Substitutions in a minibinder against a putative pterin-4-alpha-carbinolamine dehydratase

The target is a putative pterin-4-alpha-carbinolamine dehydratase from Carnobacteriaceae, possibly one domain of it.

Target sequence: MTDNPKDISKEEIQDKLADLDNWELVEGKKISKSYSFDDFKQALDFTNKVGQVAEDINHHPNIFLTWGKVKITIHTFQTNSLTANDFKLAQKIDQIDSQ

Starting binder sequence: SEEDRFIKVSFEADDEPVDIEFNPAARGLLLEFLKEADKHKDLADTKEGQKELIKKLKAKAAELKARAAQ

The two are predicted to dock like this:
Amino acid sequence: MTDNPKDISKEEIQDKLADLDNWELVEGKKISKSYSFDDFKQALDFTNKVGQVAEDINHHPNIFLTWGKVKITIHTFQTNSLTANDFKLAQKIDQIDSQ
Amino acid sequence: SEEDRFIKVSFEADDEPVDIEFNPAARGLLLEFLKEADKHKDLADTKEGQKELIKKLKAKAAELKARAAQ
């Protein structure tokens, strides 16, 4: 039995992943997505948008930013696991370039 | 504690990759770091500039980590 501060079941994780755009489960407790860009300026522009989303909902990812790649990895540090907030952040990140 | 929540920035400099990590959970520090990167983003256009950008971001990350620890 998990002491719930909002841990979610394995079945719920798979359901929420299916609602996301190409996020991968990592180690059973994190979700991650990688992005490729033509140059650092485009990678940074995307990262700025992710940073604003994270600040708006007060839930922050790990961000791997390099010369033309960004990798976003999300989990809830307090529980060392996935929670509903992790999937909310991923959904908002998916919306950044939905046009 | 937010020790497991880092922005990791990896750059390739000549002989070795450089990872810059800091805890972004302190209020506003992620955006401050990204603003510093944006200020100097044109440095990424050359190898010499990339080394300078890494130095600047490494210094900024250290500054922000120190402020977050206060």

All structures and outcomes here come from computational predictions assessed at the binding interface, not from measurements.

1. Leu34, in the binder's first helix, rests against target Thr47 and Asn48. Could Leu34 to Trp give a tighter predicted hold? No, a looser one. The indole also reaches target Leu44 and Ile63, but the binder shifts, losing the backbone hydrogen bond from its Lys8 to target Leu65 and bringing its Asp38 near the like-charged target Asp45. The ring is probably too bulky to fit without disturbing the pose.

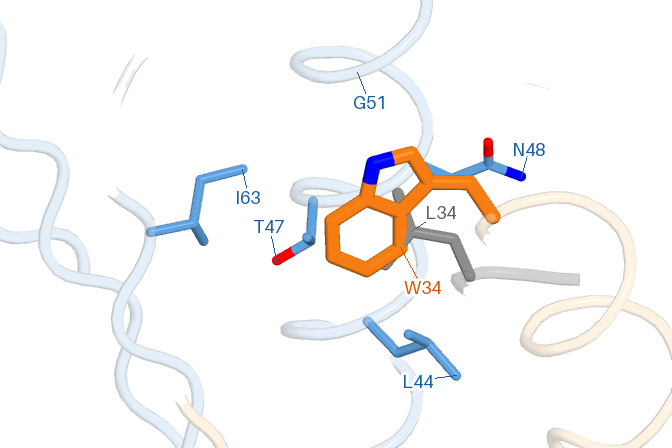
Binder Leu34 to Trp is shown near target Leu44, Thr47, Asn48 and Ile63, with the old side chain gray, the new one orange and target residues blue. Here and below, any dashes link polar atoms that lie close in one sampled model; only those that persist from model to model count as bonds in the text.

2. Ser10, in the binder's first strand, pairs backbone to backbone with target Leu65. Is the Ser10 to Gly mutant predicted to bind more strongly or more weakly? Neither; about equally. Gly10 only grazes target Phe64, Leu65 and Thr66, while binder Arg27 gains a hydrogen bond to the backbone of target Glu55. The serine side chain appears to contribute little.

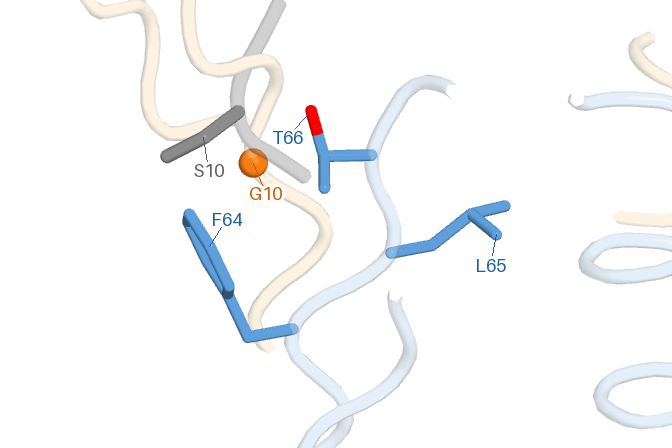
Binder Ser10 to Gly is shown with target Phe64, Leu65 and Thr66.

3. Binder Glu12, on the first strand, contacts target Trp67 and forms a backbone hydrogen bond with it. Binder Lys41, on the first helix, lies against target Lys41 and Leu44. Would Glu12 to Lys with Lys41 to Pro improve on the best design so far? No, the prediction is a major setback, with no reliable placement on the target. Proline may break the helix, but its effect cannot be separated from the charge reversal.

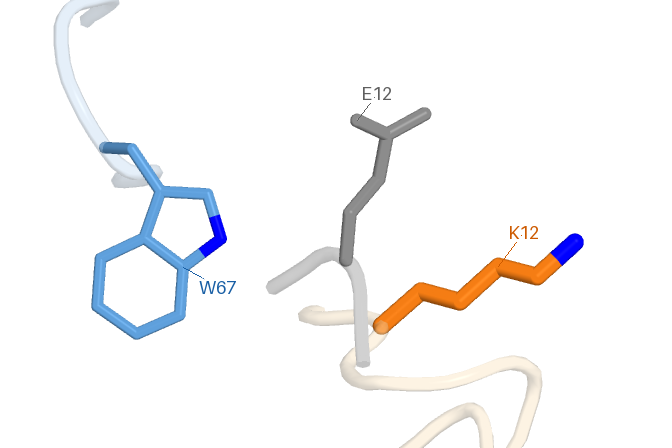
Binder Glu12 to Lys is shown near target Trp67, with the mutant laid onto the earlier pose.

4. Leu31, in the binder's first helix, covers target Gly51, Gln52 and Glu55. Does predicted binding rise after Leu31 to Tyr? No, it falls. The tyrosine keeps no stable contact, and a new salt bridge between binder Arg27 and target Glu55 does not compensate. Glycine leaves a shallow opening on a helix surface, which leucine probably fills better than a long, rigid ring.

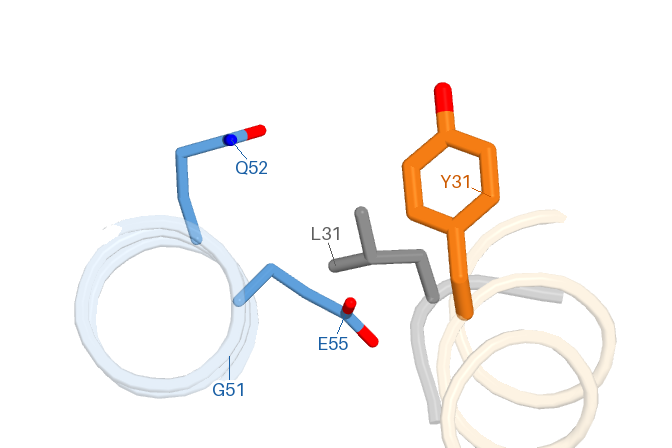
Binder Leu31 to Tyr is shown with target Gly51, Gln52 and Glu55.

5. Is Leu34 to Arg, at the binder's contact with target Thr47 and Asn48, predicted to harm or help the complex? It is very harmful, and the modelled binder finds no dependable pose. A likely reason is that a charged group is costly to bury where a nonpolar side chain sat between two helices.

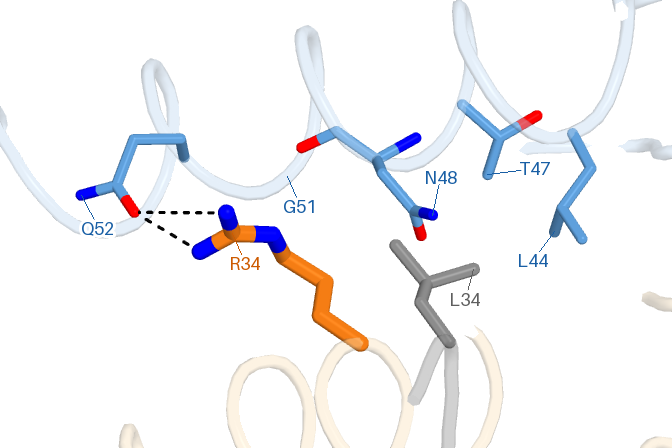
Binder Leu34 to Arg is shown with target Leu44, Thr47, Asn48, Gly51 and Gln52.

6. Suppose binder Leu34, beside target Thr47 and Asn48, becomes Ser. What happens to predicted binding? It weakens greatly, and the binder's position is again uncertain. Serine is probably too small and polar to replace leucine's packing. Together with the Trp and Arg mutants, this suggests a need for a medium-sized hydrophobic side chain.

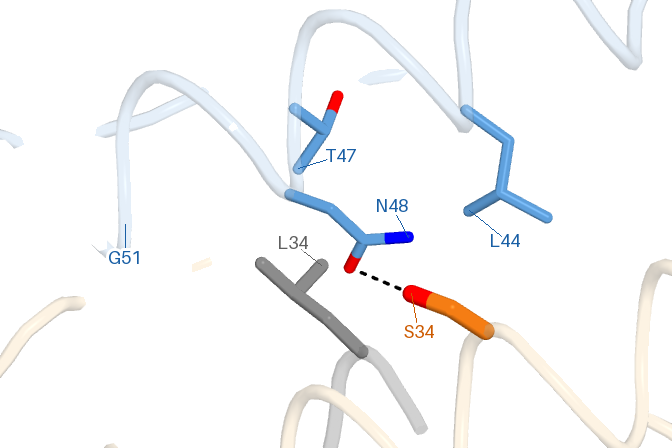
Binder Leu34 to Ser is shown with target Leu44, Thr47, Asn48 and Gly51.

7. Val9, in the binder's first strand, touches target Leu65. Could Val9 to Tyr tighten the modelled hold? No, it loosens it. Tyrosine touches the same Leu65 and gains no other partner, so the contacts do not explain the loss. There may simply be little room for a ring beside the paired strands.

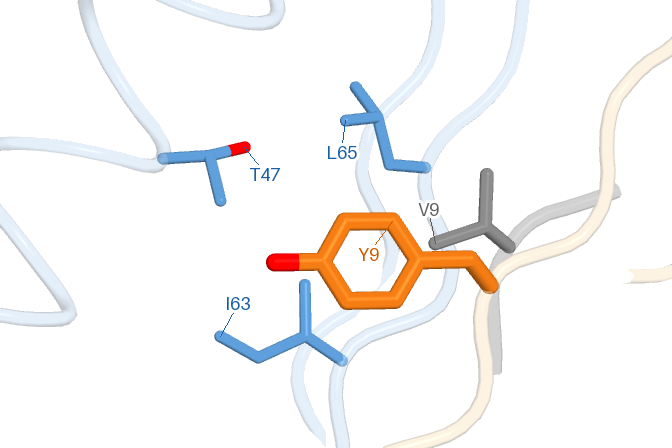
Binder Val9 to Tyr is shown with target Thr47, Ile63 and Leu65.

8. On the binder's first strand, Phe11 lies against target Phe40 and Trp67; on its first helix, Asp38 brushes target Leu44 and Asn48. Does Phe11 to Pro with Asp38 to Glu make predicted binding stronger or weaker? Weaker. Pro11 has no lasting contact, Glu38 only skims target Asn48, and the pose shifts so that binder Ile20 pairs with target Ile63. Proline lacks a backbone NH and suits strands poorly, making it the likelier cause, though neither substitution is tested alone.

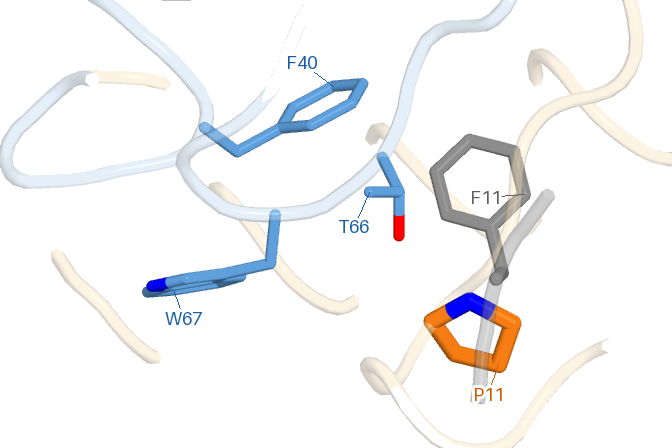
Binder Phe11 to Pro is shown with target Phe40, Thr66 and Trp67.

9. Binder Glu12 contacts target Trp67, partly through a backbone hydrogen bond. Would Glu12 to Gln improve on the best design so far? No, it is predicted to be a lateral change. Gln12 instead lies along target Phe64 and Thr66 and pairs with the Leu65 backbone, while binder Val9 loses its contact with that leucine. The negative charge seems dispensable.

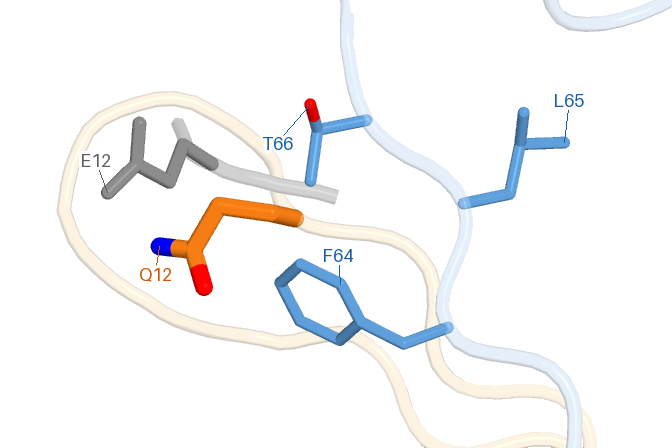
Binder Glu12 to Gln is shown with target Phe64, Leu65 and Thr66, with the old binder laid onto the new pose.

10. Pro24, in a binder loop, lightly touches target His60 and Pro61. Does modelled binding rise after Pro24 to Glu? No, it falls. Glu24 only grazes target Asn58 and His60, and binder Lys8 loses both its contact with target Phe64 and its backbone bond to Leu65. Proline's rigidity may help hold the loop in a useful shape.

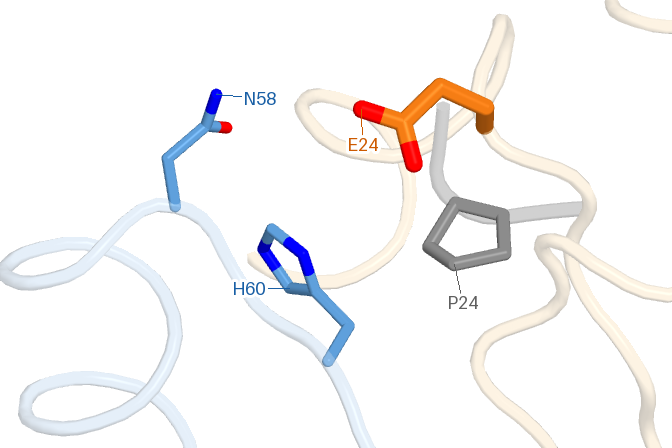
Binder Pro24 to Glu is shown with target Asn58 and His60, with the old binder laid onto the new pose.

11. Binder Asp38 makes only glancing contact with target Leu44 and Asn48. Is Asp38 to Asn harmful or helpful in the prediction? Neither; it is roughly neutral. The amide settles against target Leu44 and hydrogen bonds to Asn48, but binder Leu34 loses its contact with that asparagine and the strand pairing rearranges. Gains and losses may cancel.

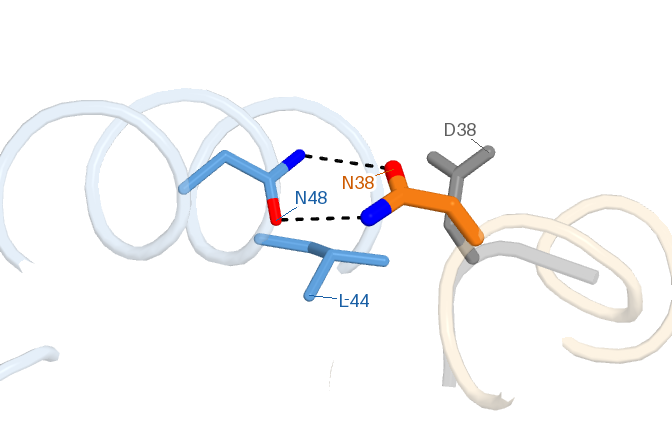
Binder Asp38 to Asn is shown with target Leu44 and Asn48.

12. Binder Phe6, in a loop, skims target Pro61, Asn62 and Ile63, while binder Leu31 covers target Gly51, Gln52 and Glu55. Suppose Phe6 to Thr and Leu31 to Asn are introduced together. What happens to predicted binding? It weakens. Thr6 remains peripheral, Asn31 keeps only a faint contact with target Glu55, and binder Arg5 moves from target Phe77 to His60. Losing leucine's packing is a plausible cause, as with Leu31 to Tyr, but Thr6 may contribute.

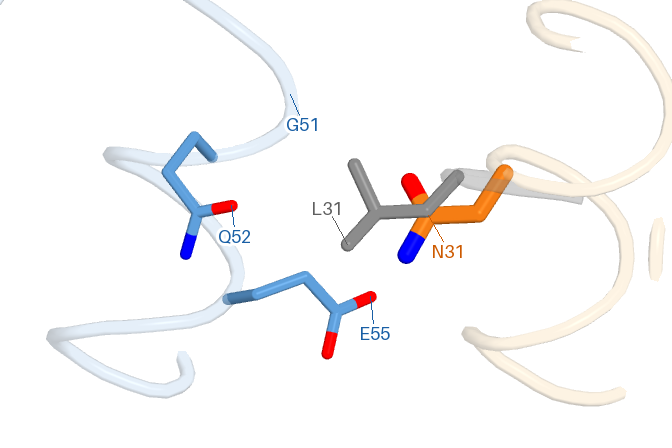
Binder Leu31 to Asn is shown with target Gly51, Gln52 and Glu55.

13. Binder Phe11 meets target Phe40 and Trp67, and binder Lys41 meets target Lys41 and Leu44. Could Phe11 to Tyr with Lys41 to Met give a tighter predicted hold? No, a far looser one, with no trustworthy pose. An added hydroxyl may be unwelcome in a nonpolar patch, or the lysine may be needed. The pair cannot distinguish these explanations.

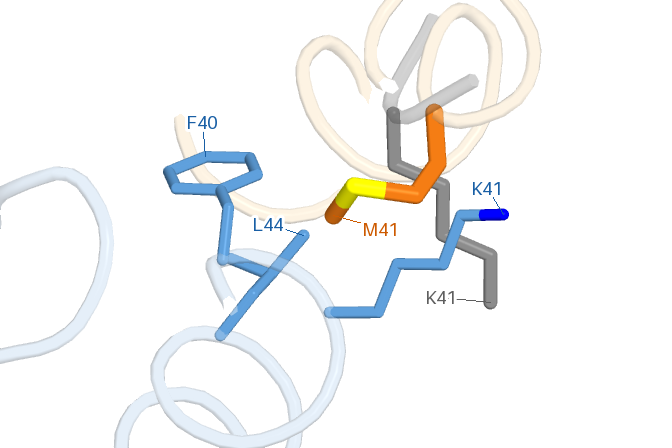
Binder Lys41 to Met is shown with target Phe40, Lys41 and Leu44, with the mutant laid onto the earlier pose.

14. Ala13, in the binder's first strand, has no consistent contact with the target. Is the Ala13 to Ile mutant predicted to bind more strongly or more weakly? More strongly, and it becomes the best design so far. Ile13 has no consistent contact either, and binder Lys8 loses its backbone bond to target Leu65, so the contacts do not explain the gain. Beta-branched residues favor strands, and isoleucine may steady this one.

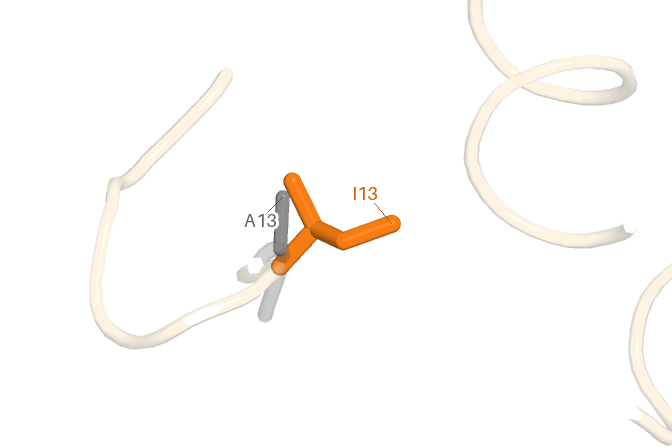
Binder Ala13 to Ile is shown, with no target residue close enough to draw.

15. With Ile13 in place, binder Phe11 touches target Phe40, Thr66 and Trp67. Would Phe11 to Ile improve on the best design so far? Yes, it is a predicted improvement and is carried forward. Ile11 nestles against target Phe40 and Leu65. Binder Glu12 loses its backbone bond to target Trp67, while binder Asp4 gains salt bridges to target Lys29 and Lys30 and a backbone hydrogen bond to His75. A compact, strand-favoring hydrophobic residue may let the whole segment seat better.

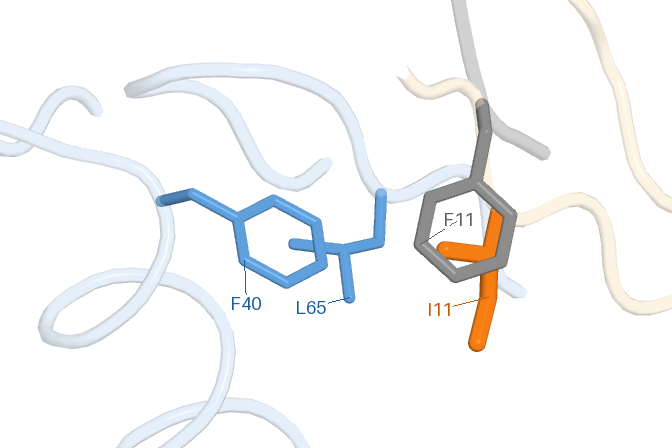
Binder Phe11 to Ile is shown with target Phe40 and Leu65, with the old binder laid onto the new pose.

16. In the design carrying Ile11 and Ile13, binder Val9 rests on target Ile63. Does predicted binding rise after Val9 to Ile? No, it falls. Ile9 keeps that contact, but binder Asp4 loses its links to target Lys29, Lys30 and His75. Since tyrosine also fares worse here, even one extra carbon may be enough to nudge the strand out of place.

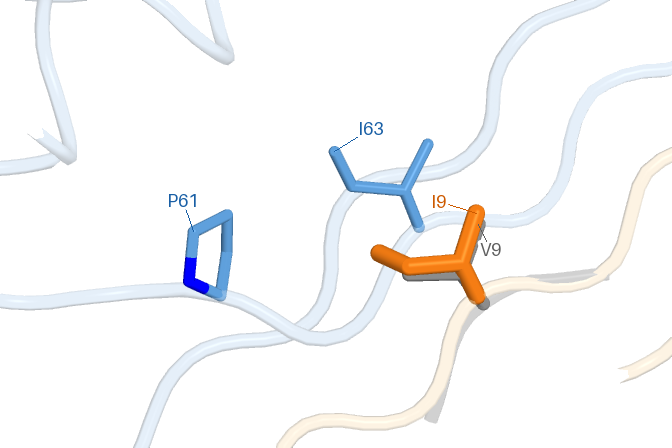
Binder Val9 to Ile is shown with target Pro61 and Ile63.

17. In that same Ile11 and Ile13 design, binder loop residue Arg5 lies against target Phe77, and binder Asp38 hydrogen bonds to target Asn48. Is Arg5 to Glu with Asp38 to Asn predicted to harm or help? It helps, and both are kept. Glu5 stays on target Phe77, joined by binder Asp4, and Asn38 fits against target Leu44 and Asn48. Binder Arg27 trades target Glu55 for His60. An acidic loop may suit the nearby target Lys29 and Lys30, and an amide avoids negative charge near target Asp45. Asn38 alone is neutral in the starting design, but neither substitution is isolated in this one, so the credit belongs to the pair.

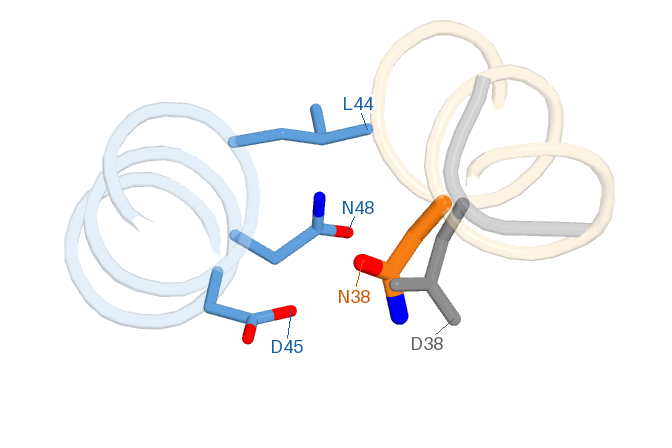
Binder Asp38 to Asn is shown with target Leu44, Asp45 and Asn48.

The best design overall carries Arg5 to Glu, Phe11 to Ile, Ala13 to Ile and Asp38 to Asn. It is predicted to bind far better than the starting design, with a confidently modelled interface.

Final binder sequence: SEEDEFIKVSIEIDDEPVDIEFNPAARGLLLEFLKEANKHKDLADTKEGQKELIKKLKAKAAELKARAAQ

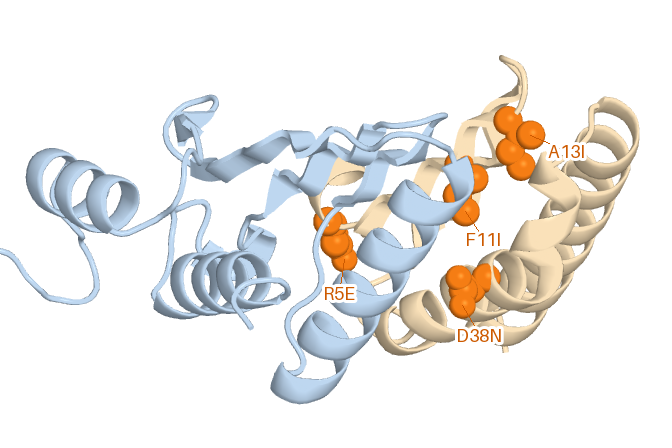
The whole final complex is shown with the target pale blue, the binder pale orange and the side chains that differ from the start as orange spheres.

The predictions favor a binder that pairs a strand with the backbone of target Ile63 and Leu65, here through binder Lys8, Ser10 and Glu12. Along that strand they favor compact, beta-branched side chains: Val9 against target Ile63, Ile11 against target Phe40 and Leu65, and Ile13, which reaches target Phe40 in the final model. Binder position 10 tolerates Gly and position 12 tolerates Gln.

Against the target's helix, the predictions favor medium-sized hydrophobic residues, with binder Leu31 over target Gly51 and binder Leu34 at target Thr47 and Asn48. Farther along, the final model places the neutral binder Asn38 by target Leu44 and Asn48, and complementary charges follow: binder Lys41 pairs with target Asp45, and binder Asp42 and Asp45 with target Lys41. At the other end, binder Asp4 forms a salt bridge with target Lys30 and shares target Phe77 with binder Glu5.

The predictions argue against enlarging binder Val9, putting Glu in place of Pro24, or giving positions 31 and 34 bulky aromatic or polar side chains, with Arg and Ser at 34 especially costly. Proline at binder position 11 and replacement of binder Lys41 also call for caution, although those losses appear only in double mutants.